# Editing an Antibody Fv Against Ribosomal Protein eL31

The target was the large ribosomal subunit protein eL31, from the TACK group of archaea.

Target sequence: MKDKGKEKSREVELTIPLKIARRKKPSWKRSEKAVKFLREFVMKNFKGYEVKIAPEVSNYIWSRGNENPPRKIKVTVIPDEEDKTALVKLPESD

Starting design, an antibody Fv with heavy chain (H:) and light chain (L:), each numbered sequentially from its first residue: VH: EVQLQQSGAELVKPGASVKLSCTASGFDIAYPFMHWVKQRPEQGLEWIGRIWAKVGFTKYDPKFQGKATITADTSSNTAYLQLSSLTSEDTAVYYCARGNHLSYWGQGTTLTVSS VL: DIVLTQSQKFMSTSVGDRVSVTCKASQNVGKYLAWYQQKPGQSPKALIYSASKRHSGVPDRFTGSGSGTDFTLTISNVQSEDLAEYFCQQSYSSPDTFGGGTKLEIK

A model of the two together, with the target as the first chain:
């Protein structure tokens, strides 16, 4: 996991490997399990925060059907200590 | 109860370095971002940077790049601000603050740089 | 850097009044605007986040409003303990920046 250094001060950009979700699951559940793995990964790094995955992230993981999630995904994570949430969204293009 | 306890006042000479500390109680420093803010009477509040202590990722205001180094020790629940090559412009009160909304602030540490 | 301008450096009011502290951003910051209170001799205290949301423990008389470039902190029913300096702060774009502050005095 690497900090890319270009994200805003209140967020981090993470590249999260999803290949584990592909190796140990029935092929038709790969995209479903990739989203679950992403959620669990963020939960471990932001203990005490409710993870909220933006629909665009799920849509991206499912964009090639239920069997072909990407091997890794770049996301932006925005923690909020007042709402106790960690919002996961796609990085904004520059 | 969330509290941030900062180290005591420092009087240092120009050209030296200093390391200020901010110890948290009531929460685990590993998870929220920890921020450092500089305050001078005529220049107001200036954001220095922040750290995600769990992995050590930092982000700085470019004008503090090279001046400030933010670190953390999750085992002692403490964040640090190191300031190098001190000048009179570094004389200020320095605050640590918790989270993306700066929800809790330490009491501040006065740094005086004097020849 | 995004510049936040608090055009009123100094305001004077009386207990029970309603006052408004303004903050103008040099570019659109959406709702990524916060308000802080600093009483004499103390560290800043968080009042408002996300333009209009009160932090826990902040009295209802403190109200944040606005979005984009124009923001207001309104203090209704001003109390003597509201004597402080008030700062806005944006977190939309790095680096975070603060307004220059507005000192509120009670007559």
């Amino acid at each position: 996991m690497k900090d890319k250094g270009k994200e805003k001060s209140r967020e981090v950009e993470l590249t999260i490997p999803l290949k584990i979700a592909r190796r140990k699951k029935p092929s038709w559940k790969r995209s479903e399990k990739a989203v679950k793995f992403l959620r669990e990964f963020v939960m471990k790094n932001f203990k005490g925060y409710e993870v909220k995955i933006a629909p665009e992230v799920s849509n991206y993981i499912w964009s090639r059907g239920n069997e072909n999630p990407p091997r890794k995904i770049k996301v932006t994570v925005i923690p909020d200590e007042e709402d106790k949430t960690a919002l996961v969204k796609l990085p904004e293009s520059d | 109860e969330v509290q941030l306890q900062q180290s005591g006042a420092e009087l240092v000479k120009p050209g030296a370095s200093v390391k200020l500390s901010c110890t948290a109680s009531g929460f685990d420093i590993a998870y929220p971002f920890m921020h450092w803010v500089k305050q001078r009477p005529e220049q107001g509040l200036e954001w220095i940077g922040r750290i995600w202590a769990k992995v050590g990722f930092t982000k700085y205001d470019p004008k503090f790049q090279g001046k400030a180094t933010i670190t953390a020790d999750t085992s002692s629940n403490t964040a640090y601000l190191q300031l190098s090559s001190l000048t009179s412009e570094d004389t200020a009160v320095y605050y640590c603050a918790r989270g993306n909304h700066l929800s809790y602030w330490g009491q501040g540490t006065t740094l005086t740089v004097s020849s | 850097d995004i510049v936040l301008t608090q055009s009123q450096k100094f305001m004077s009011t009386s207990v029970g009044d309603r006052v408004s502290v303004t903050c103008k951003a040099s570019q659109n910051v959406g709702k990524y605007l916060a308000w802080y209170q600093q009483k004499p001799g103390q560290s800043p205290k968080a009042l408002i986040y996300s333009a209009s949301k009160r932090h826990s423990g902040v009295p209802d008389r403190f109200t944040g409003s606005g979005s984009g470039t124009d923001f207001t902190l309104t203090i209704s029913n001003v109390q003597s303990e509201d004597l402080a300096e008030y700062f806005c702060q944006q977190s939309y774009s790095s680096p975070d920046t603060f307004g220059g502050g507005t000192k509120l005095e009670i007559k």

Nobody measured binding here; both the structures and the effects described are computed by a structure prediction model.

## 1. H:F57Y with L:Q89D

The first design carried two edits to the starting Fv: H:F57Y in CDR-H2 and L:Q89D in CDR-L3. The pair was predicted to be neutral for binding, so the starting design stayed the running best.

H:F57 had only brushed the target's L14. H:Y57 packed against the target's M1, K2, D3, E7 and V12, and its side chain hydrogen-bonded to E7 and to the backbone of K2. L:Q89 had lightly touched the target's R10, and L:D89 formed a salt bridge with it. That looks like a lot of new contact for no predicted gain. One possible reason is that R10 already had an acidic partner in L:D96, so a second acid may have added little.

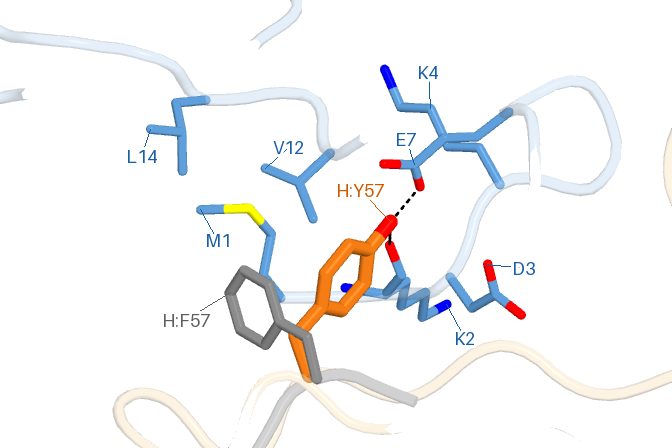
Close-up of H:F57Y, with the old side chain in gray, the new one in orange and the target's M1, K2, D3, K4, E7, V12 and L14 in blue. Only one of the repeated predictions is pictured each time, with dashes for its possible hydrogen bonds; only those that persist from model to model count as bonds in the text.

## 2. H:K54R with H:L102F

The next design put H:K54R in CDR-H2 and H:L102F in CDR-H3. It was annotated as probably a better binder, and both edits were carried forward into a new running best.

H:K54 had packed on the target's N45. H:R54 kept that packing and added a hydrogen bond to N45. H:L102 had grazed the target's R10 and E81, while H:F102 packed on R10. In exchange, H:H35 lost its own packing on R10. Arginine can hydrogen-bond through several groups while its long chain still packs, which plausibly suited N45. The edits came together, though, so neither can claim the gain.

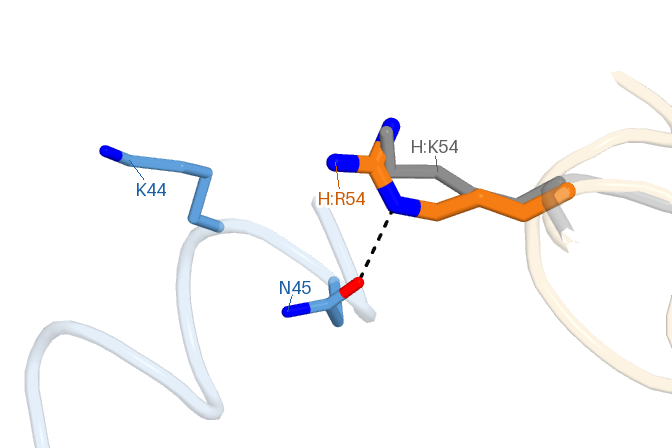
Close-up of H:K54R beside the target's K44 and N45.

## 3. L:Y92S with L:S94G

Here both edits fell in CDR-L3: L:Y92S and L:S94G. By the model's reckoning, this was a stronger binder than the running best, and it took over that place with both edits kept.

The contacts don't explain why. L:Y92 had made a backbone hydrogen bond to the target's K8, and L:S92 merely grazed that residue. L:S94 had lightly touched the target's S9, and L:G94 lightly touched E7 instead. Elsewhere, H:P32 lost its packing on the target's P79, and H:S103 lost its packing on E81. The count of visible contacts fell while the prediction improved, a useful reminder that the two need not move together.

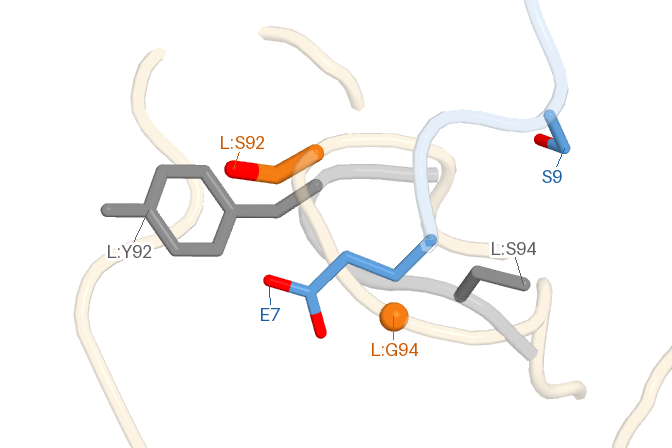
Close-up of L:Y92S and L:S94G, with the target's E7 and S9.

## 4. H:F102Y with H:S103G

This design changed two neighbors in CDR-H3, H:F102Y and H:S103G. Had it gone ahead, the running best was expected to be merely matched as a binder, so the running best stayed.

H:F102 had packed on the target's R10; H:Y102 only skimmed E81. H:S103 had lightly touched E81 and E82, and H:G103, with no side chain, held no steady contact. H:N100 lost its backbone hydrogen bond to R10, and L:Y49 and L:H55 lost hydrogen bonds to the target's D83 and E82. Meanwhile H:P32 gained packing on the target's Y49, P79 and E81, which may have offset those losses.

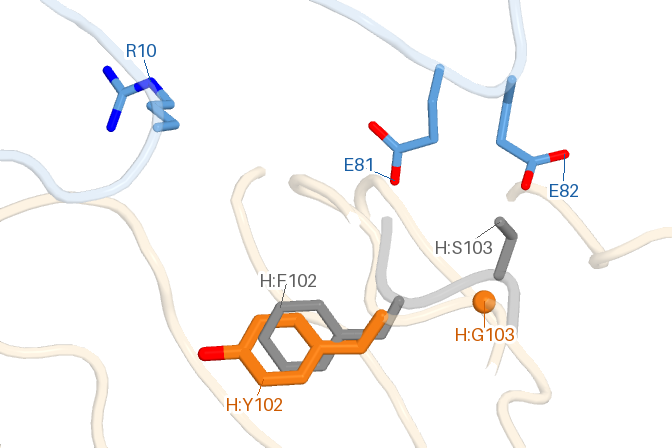
Close-up of H:F102Y and H:S103G near the target's R10, E81 and E82.

## 5. H:F102I with H:S103A

The same two CDR-H3 positions were edited again, now as H:F102I and H:S103A. The prediction was strongly destabilizing for binding, and the running best was unchanged.

H:I102 only grazed the target's R10, where H:F102 had packed. H:A103 kept a light touch on E82 but not on E81. Around them, the side chain of H:N100 lost its hydrogen bond to the backbone of R10, H:H101 came off E82, and L:Y49 lost its bond to D83. H:P32 gained packing on the target's F46 and P79. The lost polar contacts may have contributed, but the contacts don't account for so large a gap from the previous design.

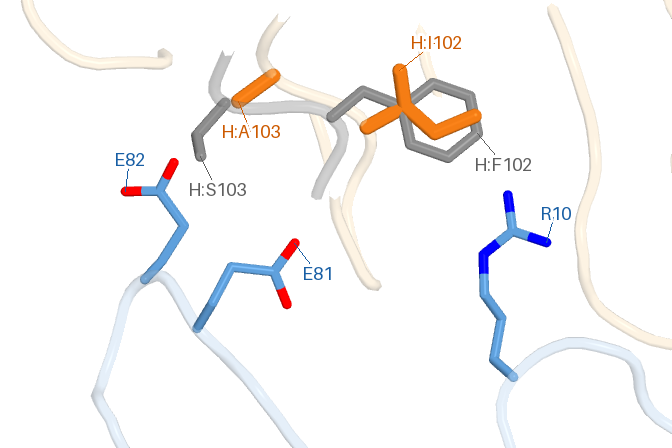
Close-up of H:F102I and H:S103A near the target's R10, E81 and E82.

## 6. H:P32M with H:W52I

This design combined H:P32M in CDR-H1 with H:W52I in CDR-H2. It was annotated as probably a much worse binder, and neither edit was kept.

H:P32 had lightly touched the target's Y49; H:M32 packed on E81 instead, and H:Y31 gained a backbone hydrogen bond to Y49. The larger change was at H:W52, which had packed across the target's V12, L14, N45 and F46. H:I52 held only F46. Isoleucine is much smaller than tryptophan, and that lost surface is a likely reason for the drop, though the edits weren't separated.

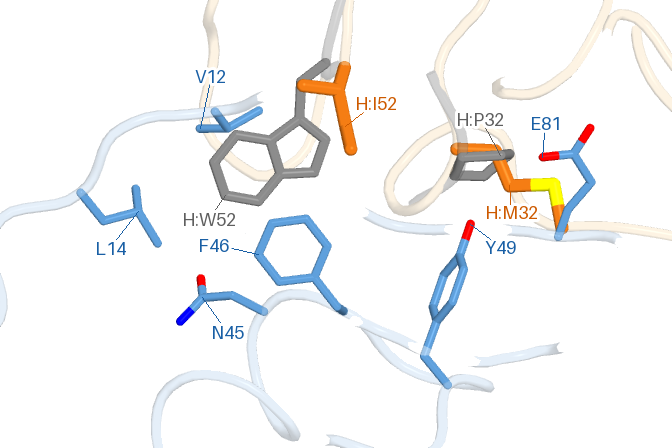
Close-up of H:W52I and H:P32M, with the target's V12, L14, N45, F46, Y49 and E81.

## 7. H:F33N with L:D96F

This time one edit fell on each chain: H:F33N in CDR-H1 and L:D96F in CDR-L3. By the model's reckoning, it was a far weaker binder than the running best, which stayed in place.

H:F33 had packed on the target's R10, E11, V12 and P79. L:D96 had hydrogen-bonded to S9 and formed a salt bridge with R10. The model couldn't place the edited binder with confidence, so there are no new contacts to read. The likely trouble is a chemical mismatch: asparagine is a small polar stand-in for a greasy ring, and phenylalanine has no charge to offer R10.

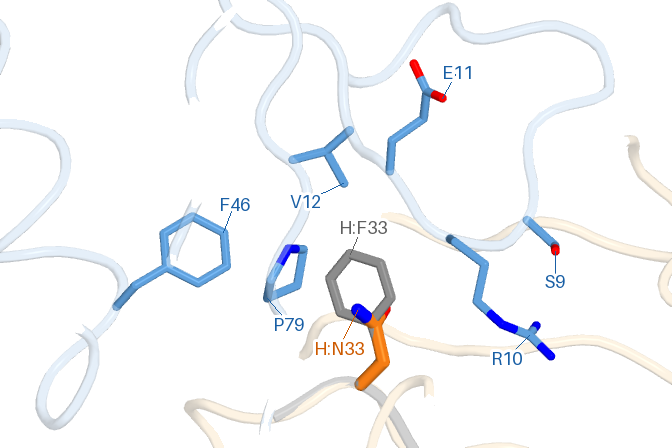
H:F33N laid onto the earlier design's pose, with the target's S9, R10, E11, V12, F46 and P79.

## 8. H:W52F with H:F102L

H:W52F in CDR-H2 was paired with H:F102L in CDR-H3. Against this design, the running best was expected to remain by far the better binder of the target, and so it was retained.

H:F52 kept the packing on the target's V12 and F46 but lost L14 and N45. H:L102 only grazed R10 and E81. The side chain of H:N100 switched from the backbone of R10 to its side chain, L:G94 gained a backbone-to-backbone hydrogen bond with E7, and L:Y49 lost its bond to D83. Phenylalanine is aromatic but smaller than tryptophan, so size may matter at H:52 as well as the ring.

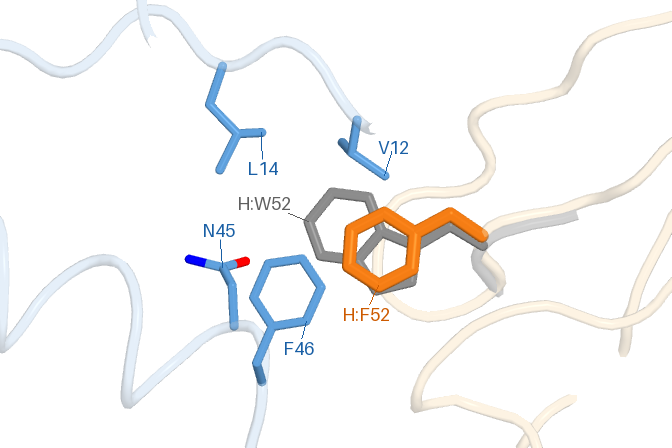
Close-up of H:W52F against the target's V12, L14, N45 and F46.

## 9. H:F57Y with H:N100D

H:F57Y returned in CDR-H2, joined by H:N100D in CDR-H3. The pair was predicted to be strongly destabilizing for binding, and the running best held.

H:F57 had grazed the target's V12, E13 and L14, and H:Y57 packed on M1. H:N100 had made backbone hydrogen bonds to R10 and E81, while its side chain bonded to the backbone of R10 and P79. H:D100 kept the backbone bond to R10 and gained a side-chain bond to the backbone of E81, but it sat close to the acidic D80 and E81. Like charges repel, a probable cost here. H:F57Y had been part of a neutral pair earlier, which hints at H:N100D without proving it.

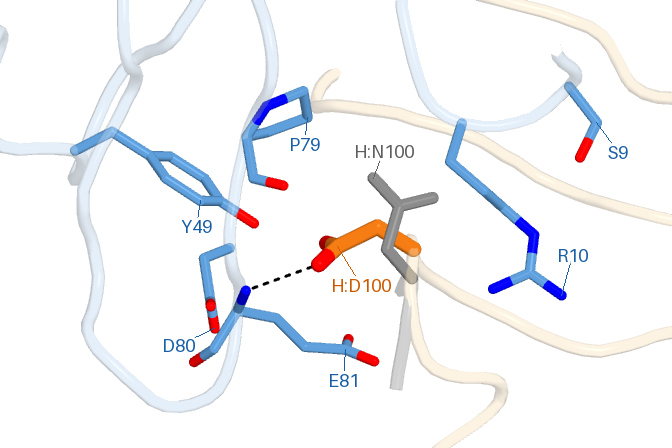
Close-up of H:N100D near the target's S9, R10, Y49, P79, D80 and E81.

## 10. H:P32A with H:F102I

H:P32A in CDR-H1 was tried with H:F102I in CDR-H3. The annotation read: probably a neutral change. The running best stayed as it was.

H:A32 had no steady contact, where H:P32 had lightly touched the target's Y49. H:I102 again only grazed R10. The whole pose shifted: H:R50 packed on R10 despite their like charges, and H:W52 gained a side-chain hydrogen bond to the backbone of N45. H:F33, H:W47 and H:W52 lost packing on E11, S9 and L14 respectively. The new bond may have balanced some losses. In this setting, losing the ring at H:102 carried no visible penalty.

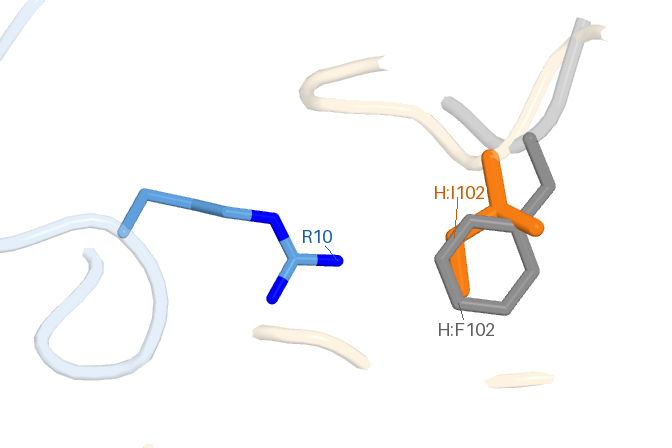
H:F102I beside the target's R10, with the old binder laid onto the new pose.

## 11. H:F57L with L:G94D

This design joined H:F57L in CDR-H2 to L:G94D in CDR-L3. By the model's reckoning, it was a much weaker binder than the running best, so neither edit went forward.

H:L57 lost even the light touches H:F57 had made on the target's V12, E13 and L14. L:D94 grazed E7 and S9, where L:G94 had grazed E7 alone. H:P32 gained packing on F46, H:S103 gained packing and a backbone hydrogen bond at E81, and H:F33 came off E11. Placing an acid beside the acidic E7 may have been unfavorable, but the share of each edit is unknown.

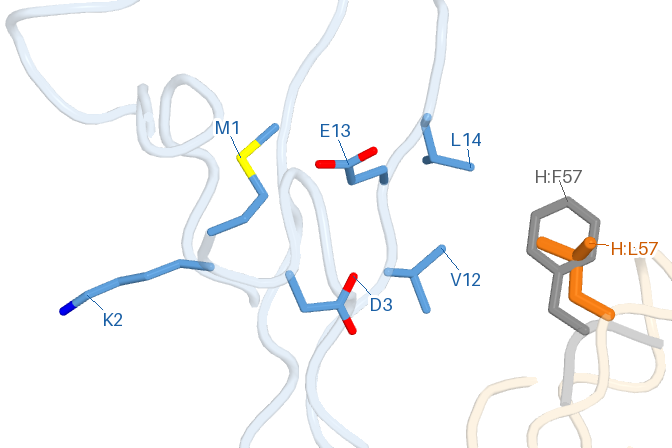
Close-up of H:F57L, with the target's M1, K2, D3, V12, E13 and L14.

## 12. H:P32I with H:F57E

H:P32I in CDR-H1 was combined with H:F57E in CDR-H2. With this design going ahead, the running best was expected to be outperformed as a binder of the target. Both edits were carried forward.

H:I32 packed on the target's E81, where H:P32 had only brushed Y49. H:E57 packed on V12 and E13, and its side chain hydrogen-bonded to the backbone of E13. The pose shifted too: H:Y31 gained a backbone hydrogen bond to Y49, and H:W52 packed on Y49 and bonded to the backbone of N45, while giving up L14 and N45 as packing partners. H:F33 lost E11. A polar side chain that can bond to exposed backbone plausibly helped at H:57, but the edits weren't tested apart.

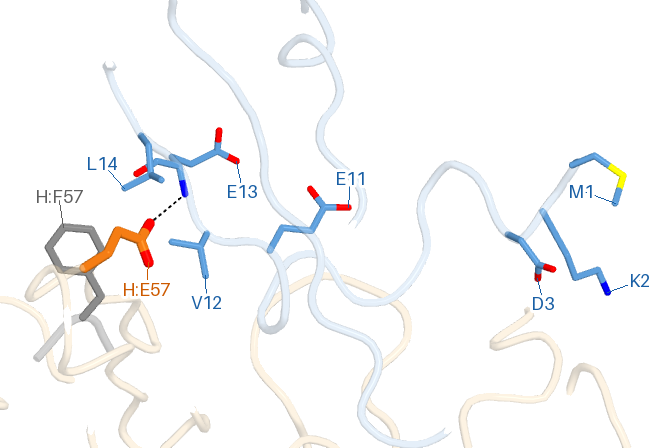
Close-up of H:F57E, with the target's M1, K2, D3, E11, V12, E13 and L14.

## 13. H:W52L with L:S92R

H:W52L in CDR-H2 came with L:S92R in CDR-L3. The prediction was strongly destabilizing for binding, leaving the running best in place.

H:W52 had packed on the target's V12, F46, Y49 and P79 and hydrogen-bonded to the backbone of N45. H:L52 kept only V12 and F46; leucine is smaller and has no side-chain group for that bond, a likely loss. L:S92 had lightly touched G5 through K8, and L:R92 sat near K8, another positive charge. New contacts from H:H101 to D80 and E82, and from L:S91 to R10, didn't rescue the prediction.

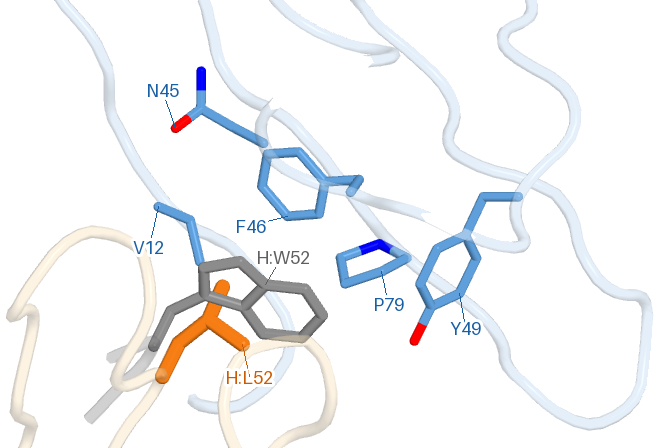
Close-up of H:W52L, with the target's V12, N45, F46, Y49 and P79.

## 14. H:H35E with H:V55T

The edits were H:H35E in CDR-H1 and H:V55T in CDR-H2. The design was annotated as probably a far worse binder, and the running best remained.

H:H35 had packed on the target's R10, and H:E35 formed a salt bridge with it. H:V55 had packed on L14 and N45; H:T55 only grazed them and V12. H:N100 lost its backbone bond to R10, L:K53 lost its salt bridge with E82, and H:E57 ended up near the like-charged E13. Threonine is more polar than valine, perhaps a poorer match for L14. The new salt bridge evidently wasn't enough.

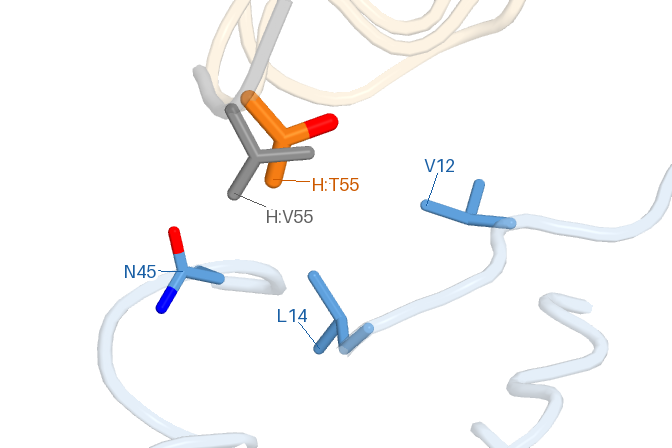
Close-up of H:V55T against the target's V12, L14 and N45.

## 15. L:Y32S with L:G94A

Two light-chain edits came together: L:Y32S in CDR-L1 and L:G94A in CDR-L3. By the model's reckoning, this was as good a binder as the running best, and the running best was kept.

L:Y32 had packed on the target's K6 and E7, while L:S32 held no steady contact. L:A94 packed on E7 and made a backbone-to-backbone hydrogen bond with it, where L:G94 had no steady contact. H:E57 lost its packing on E13 and sat near it as a like charge. The new hold on E7 may have compensated for the missing tyrosine.

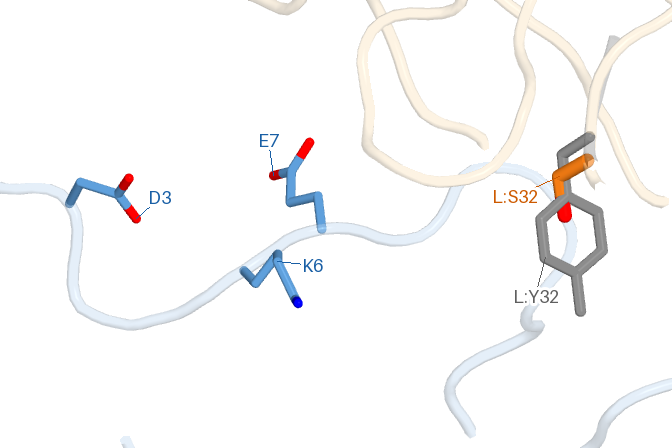
Close-up of L:Y32S, with the target's D3, K6 and E7.

## The overall best

The best design was the one made with H:P32I and H:F57E. It also carried H:K54R, H:L102F, L:Y92S and L:S94G, and it was predicted to be a far better binder than the starting Fv.

Final design, heavy and light chains: VH: EVQLQQSGAELVKPGASVKLSCTASGFDIAYIFMHWVKQRPEQGLEWIGRIWARVGETKYDPKFQGKATITADTSSNTAYLQLSSLTSEDTAVYYCARGNHFSYWGQGTTLTVSS VL: DIVLTQSQKFMSTSVGDRVSVTCKASQNVGKYLAWYQQKPGQSPKALIYSASKRHSGVPDRFTGSGSGTDFTLTISNVQSEDLAEYFCQQSSSGPDTFGGGTKLEIK

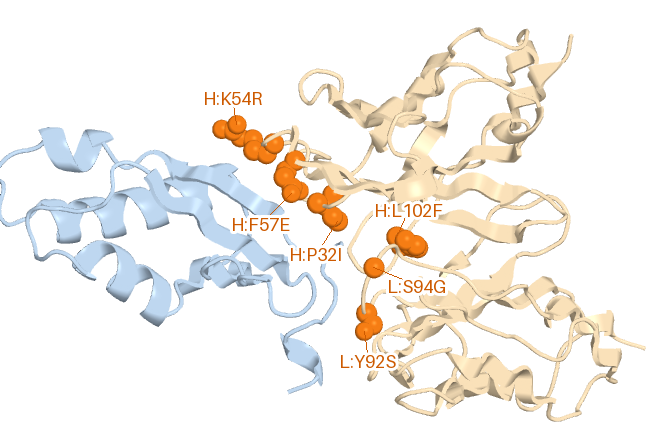
The whole final complex, with the target in pale blue, the binder in pale orange and the side chains that differ from the start as orange spheres.

## What this target wants from a binder

The predictions favor a large aromatic at H:52, above all tryptophan, over the target's V12 and F46. Isoleucine, phenylalanine and leucine each appeared there in a much weaker design, always alongside another edit. They also favor keeping H:F33 on R10, V12 and P79, and L:D96 as the acidic partner of R10, though those two were only changed together.

At H:100, a neutral asparagine that can hydrogen-bond looks safer than an acid, because D80 and E81 are close by. At H:55, a small greasy side chain such as valine seems to suit L14, and H:H35 is best left alone; those two were also tested only as a pair. Glutamate at H:57 and arginine at H:54 are worth keeping for their bonds to E13's backbone and to N45, as is isoleucine at H:32 for its packing on E81.

H:102 is less settled: phenylalanine arrived with a gain, yet tyrosine and isoleucine each appeared in a design that matched the running best. In CDR-L3, small residues at L:92 and L:94 are favored, while positive charge near K8 and negative charge near E7 are best avoided. Finally, extra contacts, even salt bridges to R10, did not reliably bring a better prediction.